Engineer: An isoleucine on a helix of the target, ringed by binder side chains, marks this site. The target is the double-stranded RNA-binding domain of Ribonuclease 3 from Pseudomonas putida, and the binder is a nanobody.

The target sequence is: DPKTRLQEFLQSRSCELPRYEVVDIQGEPHCRTFFVECEVVLLNNKSRGQGVSRRIAEQVAAASALIALGV

The starting nanobody is: QLQLVESGGGLVQPGGSLRLSCEASGFILGDYLTYWYRQAPGKQRELVAFISSGGNTYYADSVKGRFTISRDNAKNTVYLQMNSLRPEDTAIYYCVTIVVKDGKVTIYWGKGTPVTVSS

Here is the predicted structure of the unmutated complex.
Amino acid sequence: DPKTRLQEFLQSRSCELPRYEVVDIQGEPHCRTFFVECEVVLLNNKSRGQGVSRRIAEQVAAASALIALGV
Amino acid sequence: QLQLVESGGGLVQPGGSLRLSCEASGFILGDYLTYWYRQAPGKQRELVAFISSGGNTYYADSVKGRFTISRDNAKNTVYLQMNSLRPEDTAIYYCVTIVVKDGKVTIYWGKGTPVTVSS
Repeated sequence: DPKTRLQEFLQSRSCELPRYEVVDIQGEPHCRTFFVECEVVLLNNKSRGQGVSRRIAEQVAAASALIALGV
Repeated sequence: QLQLVESGGGLVQPGGSLRLSCEASGFILGDYLTYWYRQAPGKQRELVAFISSGGNTYYADSVKGRFTISRDNAKNTVYLQMNSLRPEDTAIYYCVTIVVKDGKVTIYWGKGTPVTVSS
């Protein structure tokens, strides 16, 4: 679970936990896409994800943060 | 076996254009989430653009209006059209597919294709 991995990584560095925010929702009610930003203190830019639910979008954003961190 | 292969990188002058390709084998790209990331030496890896299975797109602020991500399902390929290139776009560009199935997230990477923007 990329959200859990990101949290564990940041805790191992004595850093704040990631902050997630839904920044956009697009599409029809039965086929929505959630856009999420994930803020990580160790990264200069916010990480981003999308998915058919907020939970999935947050998981993708966390995976994107891990990619940027090289972990 | 699942693979992503990037191509289309090279040397280009500032203001120029390149089109990167990411071709998948072993799975259908249109079923999954696909990203382009880039990394310059000594810099953090940066998300450049993102296309969902439904075709929704997202762009980093640094590339909005200059880069376009698209998908050709018949060729099982995702493209990144890069216009008005700047020296700060110099990096190795990676195609990444993030597969979400049954609540599990798996990340597949390409090997990268280098892009140099220099006069």

How do they meet?

Analyst: Every structure and binding effect here is computed rather than measured. Numbering is sequential along each chain, not by an antibody scheme. That isoleucine is target Ile67, surrounded by the binder's framework residues Tyr37, Arg45 and Trp109 and its CDR3 residues Ile98 and Ile107. CDR2 reaches a target strand carrying Arg48 and Gln50.

Engineer: In the first round, how does binder Tyr35 to Asp look for binding?

Analyst: Poor; predicted binding deteriorates. This CDR1 tyrosine lightly brushes target Arg48, Gly49, Val60 and Ser64. With aspartate, the binder cannot be placed reliably, so there are no new contacts to interpret. A short, charged side chain may be a poor substitute for the ring. The starting design remains the running best.

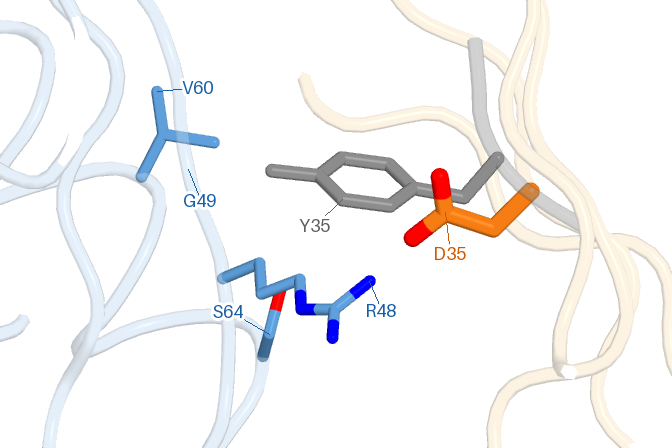
Binder Tyr35 to Asp, with the old side chain gray, the new one orange, and target Arg48, Gly49, Val60 and Ser64 blue. Throughout, dashed lines are the polar contacts of just the one model drawn; the text goes by what most predictions agree on, which may be fewer bonds.

Engineer: Does Leu33 to Met undermine what the running best already does well?

Analyst: No, it is predicted to keep pace. Leucine at this CDR1 position only grazes target Gln50. Methionine rests against Gly49 and Gln50, and the backbone of binder Ser53 gains a hydrogen bond to Gln50. The added contact brings no clear advantage, so the mutation is not kept.

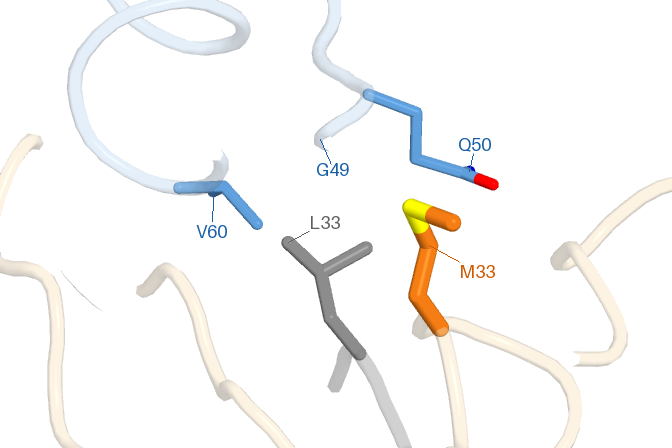
Binder Leu33 to Met, with target Gly49, Gln50 and Val60.

Engineer: Is the Gly54 to Val variant better, worse or the same for binding?

Analyst: Better, by prediction. Glycine in CDR2 has no lasting contact, whereas valine lies against target Gln26 and Phe35. The hydrogen bond from the binder's Ser53 backbone to target Gln50 appears here too. Valine probably helps by covering part of an aromatic ring with a nonpolar side chain. This becomes the running best.

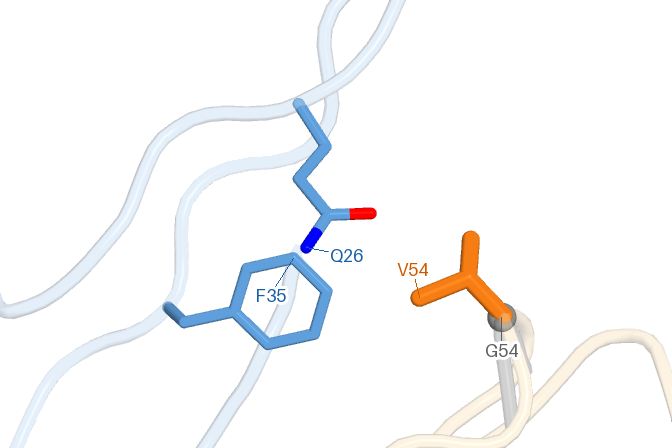
Binder Gly54 to Val beside target Gln26 and Phe35, with the old binder laid onto the new pose.

Engineer: Pick the word for binding with Tyr32 to Val, Leu33 to Arg and Phe50 to Met together: stronger or weaker?

Analyst: Neither; it is computed to be about equal. In CDR1, position 32 loses its faint touch on target Gln50, while Arg33 hydrogen-bonds to Gln50 but gives up leucine's contact with Gly49. In CDR2, Met50 lacks the phenylalanine's contact with target Arg48.

The pose also shifts. Binder Tyr35 loses its hold on target Arg48 and Ser64, while binder Val96, Val105 and Ile107 gain contacts with the helix at Ile67, Val60 and Ala63, respectively. Gains and losses may cancel. None of these mutations is carried forward.

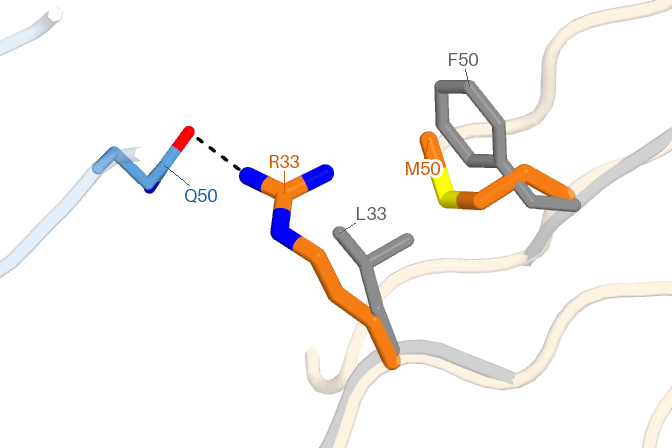
Binder Leu33 to Arg and Phe50 to Met near target Gln50, with the old binder laid onto the new pose.

Engineer: Does combining Leu33 to Met, Gly103 to Glu and Ile107 to Val sacrifice binding strength?

Analyst: No, predicted strength improves. Met33 keeps leucine's contacts with target Gly49 and Gln50 and adds Arg48. In CDR3, position 103 trades a glancing contact with target Gln59 for one with Ile56, and the smaller Val107 still meets Ile67. Binder Ile98 loses target Ile67, and binder Val105 loses Gln59.

No single mutation can take the credit, particularly as Met33 alone makes little difference in the starting design. All three join Val54 in the running best.

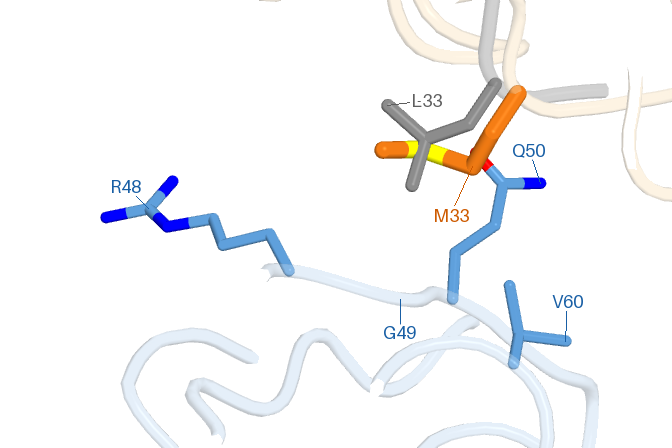
Binder Leu33 to Met, with target Arg48, Gly49, Gln50 and Val60.

Engineer: How would Tyr58 to Gly change the interaction with the target?

Analyst: It is expected to strengthen it greatly. In the starting design this CDR2 tyrosine hydrogen-bonds to target Arg48, but in the running best it only skims Asn45. Glycine makes no stable contact, so the contacts do not explain the gain. Removing a bulky ring or freeing the backbone might let neighbouring residues settle. Gly58 is carried forward.

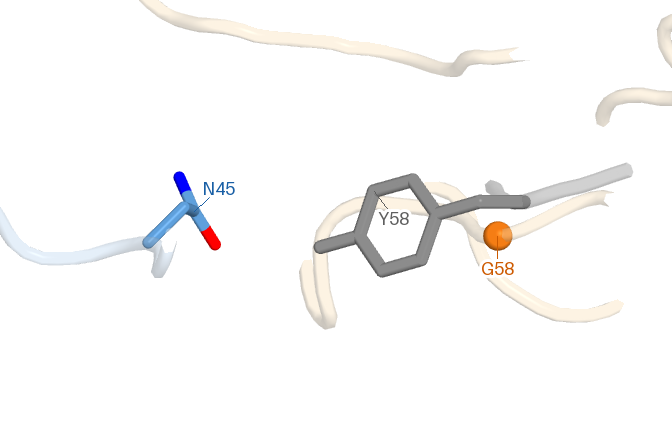
Binder Tyr58 to Gly, with target Asn45.

Engineer: How does Asp31 to Ala look for binding?

Analyst: Unremarkable, with modelled binding about unchanged. Either residue at this CDR1 position only brushes target Gln50, which suggests the negative charge contributes little. Asp31 stays.

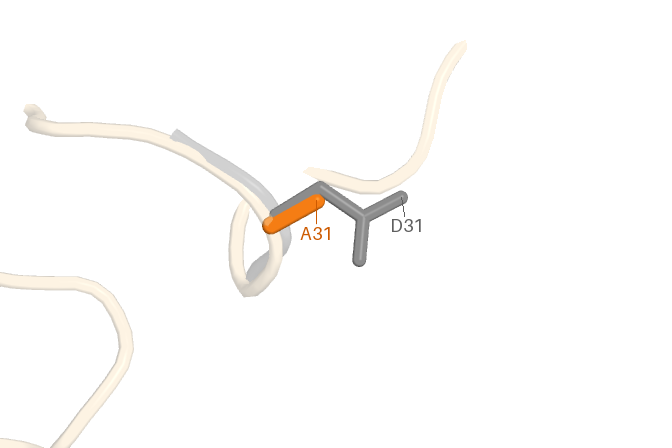
Binder Asp31 to Ala, with no target residue close enough to draw.

Engineer: Does Tyr35 to Asn undermine what the running best does well?

Analyst: Yes, severely, in the prediction. Tyr35 hydrogen-bonds to the backbone of target Arg48 and leans on Ser64, bridging strand and helix. Asparagine keeps only a faint touch on Ser64. It can form hydrogen bonds, but is probably too short to span this gap. Tyrosine is retained.

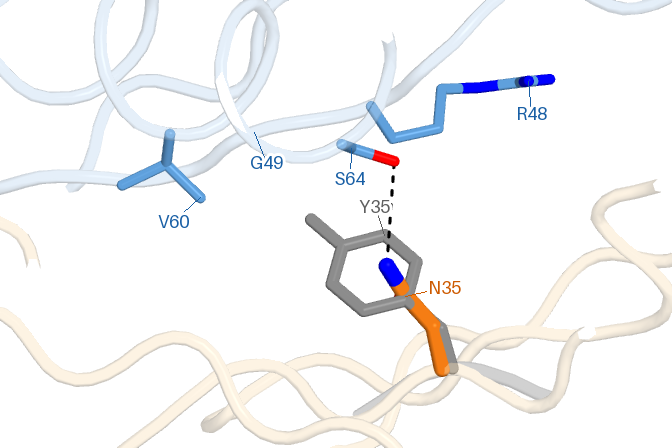
Binder Tyr35 to Asn, with target Arg48, Gly49, Val60 and Ser64.

Engineer: Is the Leu29 to Ile variant better, worse or the same as the running best?

Analyst: About the same in predicted binding. Neither side chain at this CDR1 position stays in contact with the target, so moving the branch point seems to matter little. The running best stands.

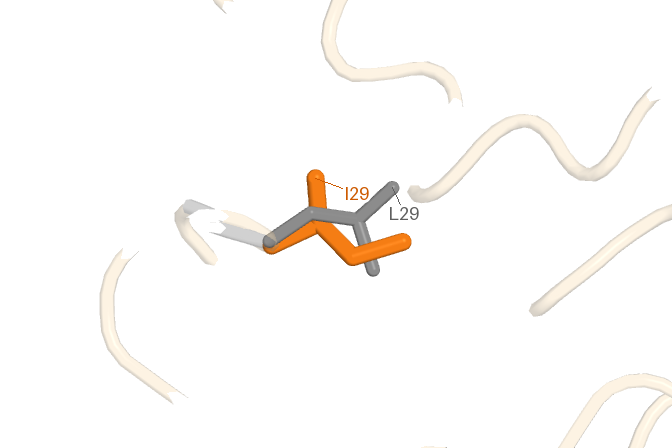
Binder Leu29 to Ile, with no target residue near enough to show.

Engineer: Which word fits binding with Asp31 to Leu: stronger or weaker?

Analyst: Neither; the predictions are about equal. Where aspartate grazes target Gln50, leucine forms a hydrogen bond to it through the backbone. That bond does not use the nonpolar side chain and brings no evident benefit. The mutation is set aside.

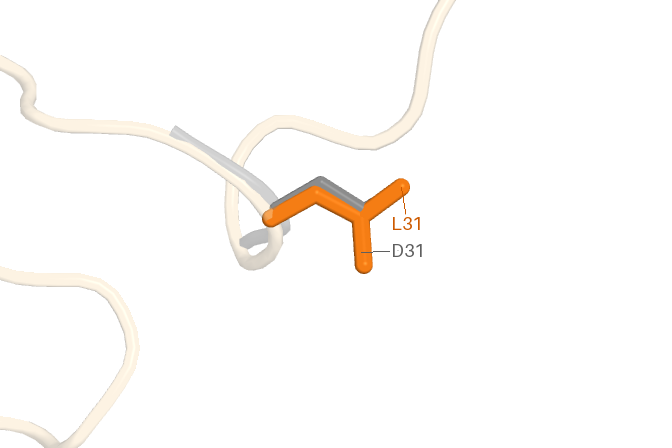
Binder Asp31 to Leu, with no target residue within drawing range.

Engineer: Does Ile98 to His sacrifice binding strength?

Analyst: Yes, a great deal of predicted strength is lost. Ile98 in CDR3 sits against Val60, Ala63 and Ser64 on the target helix. Histidine keeps the first two but loses Ser64, and binder Val105 moves from target Pro2 to Gln59 and Val60. A flat, polar ring probably suits this largely nonpolar patch less than a branched hydrocarbon does. Ile98 stays.

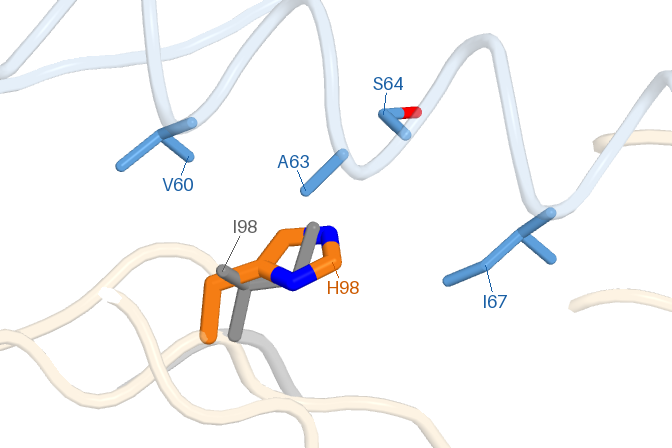
Binder Ile98 to His, with target Val60, Ala63, Ser64 and Ile67.

Engineer: How would Met33 to Trp, Phe50 to Leu and Asn56 to Gly together change the interaction?

Analyst: They are predicted to weaken it sharply. Met33 lies along target Arg48, Gly49 and Gln50, but tryptophan meets only Gln50. Leu50 loses the contact with Arg48, and Gly56 in CDR2 loses slight contacts with target Asp24 and Gln26.

Binder Tyr35 also loses its Arg48 hydrogen bond and Ser64 contact, and binder Tyr37 a hydrogen bond to Ser64, though Val105 regains target Gln59. The fit along the strand seems disturbed, but the blame cannot be assigned to one mutation. All three are dropped.

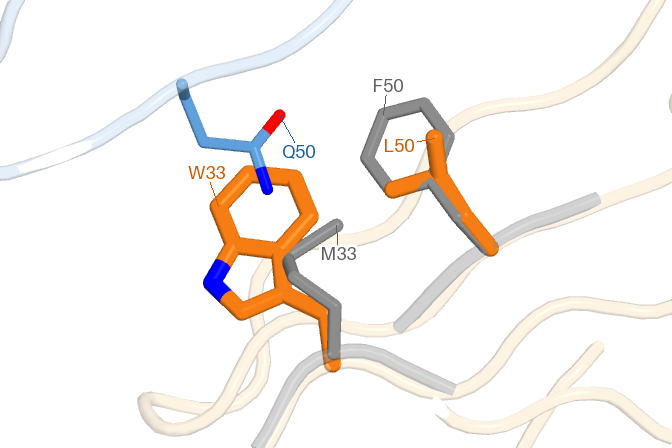
Binder Met33 to Trp and Phe50 to Leu near target Gln50, with the old binder laid onto the new pose.

Engineer: How do Met33 to Ser, Phe50 to Tyr and Ile98 to Met look as a set?

Analyst: Very poor; computed binding deteriorates greatly. Ser33 and Tyr50 merely skim target Gln50, giving up their predecessors' close fit against the strand. Met98 touches the same helix residues as isoleucine. Binder Tyr35 again loses its bridge, and Tyr37 its bond to the target's Ser64 backbone.

Binder Glu103 gains a salt bridge with target Arg55, binder Gln44 a hydrogen bond to the Leu42 backbone, and binder Val105 a contact with Gln59, but these do not compensate. The lost strand contacts are a plausible cause, though no mutation is isolated. The running best is unchanged.

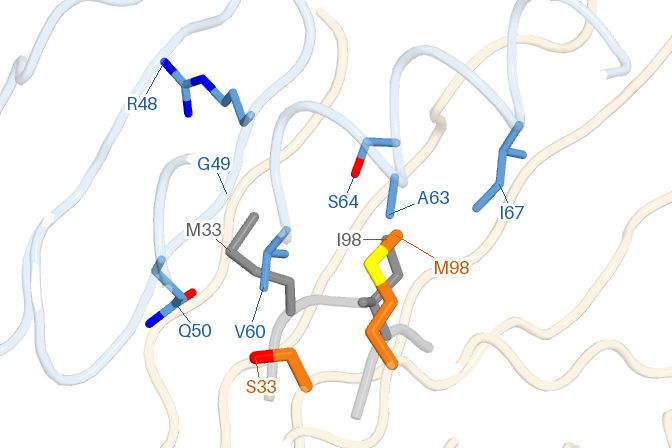
Binder Ile98 to Met and Met33 to Ser, with target Arg48, Gly49, Gln50, Val60, Ala63, Ser64 and Ile67.

Engineer: Does Tyr35 to Val undermine the running best?

Analyst: Yes, predicted binding falls steeply. Valine has no lasting target contact, so the bridge between Arg48 and Ser64 disappears. Binder Ser52 loses target Phe35, and binder Ile98 loses Ala63. The Glu103 salt bridge and Val105 contact of the previous round return without rescuing it. Charged, polar and nonpolar replacements all fare worse, which suggests that tyrosine's reach and ring matter. Tyr35 remains.

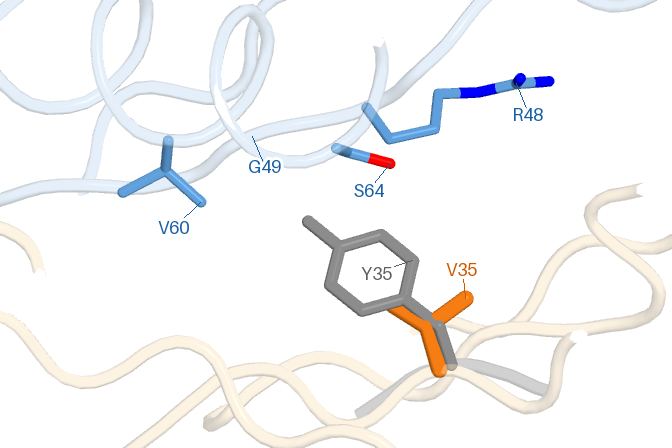
Binder Tyr35 to Val, with target Arg48, Gly49, Val60 and Ser64.

Engineer: Is the Phe50 to Arg variant better, worse or the same?

Analyst: About the same, as modelled. Like phenylalanine, arginine lies against target Arg48, although it brings two positive charges close together. Arginines can stack through their flat ends, and that contact may offset the repulsion. Phe50 is kept.

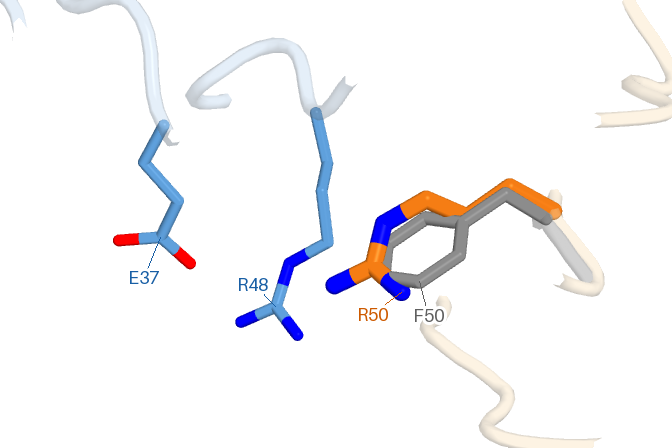
Binder Phe50 to Arg, with target Glu37 and Arg48.

Engineer: Pick the word for binding with Lys101 to Arg: stronger or weaker?

Analyst: Neither; expected binding is about equal. This CDR3 position has no persistent target contact with either residue, and the charge is conserved. Lys101 stays.

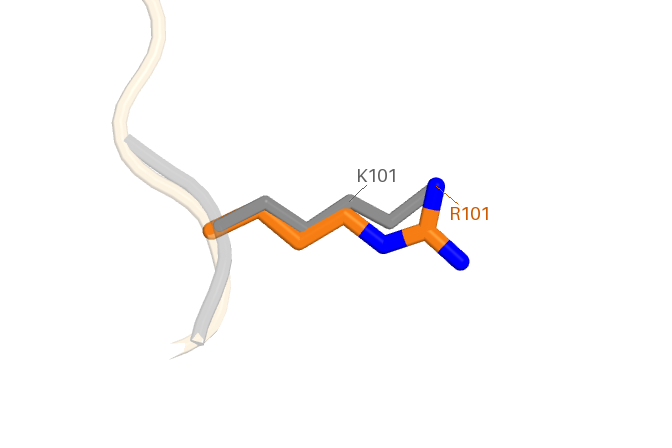
Binder Lys101 to Arg, with no target residue close enough to appear.

Engineer: Which design is best overall?

Analyst: The one carrying Leu33 to Met, Gly54 to Val, Tyr58 to Gly, Gly103 to Glu and Ile107 to Val. It is predicted to bind far better than the start, and its interface is modelled with confidence.

Its sequence is: QLQLVESGGGLVQPGGSLRLSCEASGFILGDYMTYWYRQAPGKQRELVAFISSVGNTGYADSVKGRFTISRDNAKNTVYLQMNSLRPEDTAIYYCVTIVVKDEKVTVYWGKGTPVTVSS

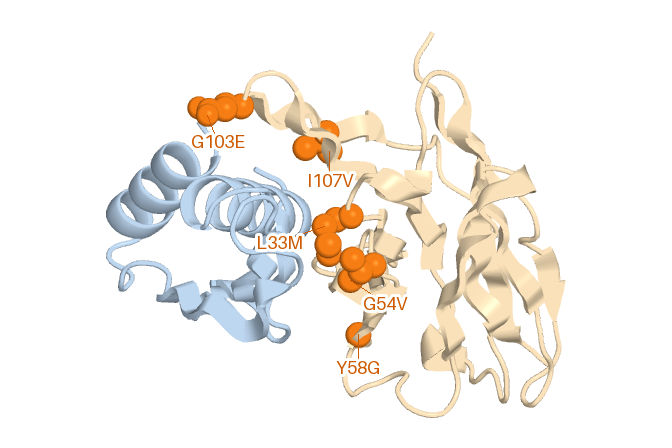
The whole final complex, with the target pale blue, the binder pale orange, and side chains that differ from the start as orange spheres.

Engineer: What does this target want from a binder?

Analyst: The predictions favor nonpolar cover on the helix and a close fit along the adjoining strand. Binder Tyr37, Arg45, Val107 and Trp109 enclose target Ile67, though the three framework residues are never varied. Binder Ile98 suits the patch around target Val60 and Ala63, and Tyr35 links helix to strand. Losing that link accompanies several large setbacks, although one shifted pose tolerates it.

On the strands, the favored binder has a small nonpolar valine at 54 against target Phe35, a flexible methionine at 33, and phenylalanine at 50 against target Arg48, where arginine does about as well. Glycine is strongly preferred to tyrosine at 58, for unclear reasons, while the mutations at 29, 31 and 101 matter little.

The predictions argue against shortening Tyr35, putting histidine at 98, or giving up the strand contacts of Met33 and Phe50 together, even when a salt bridge appears elsewhere.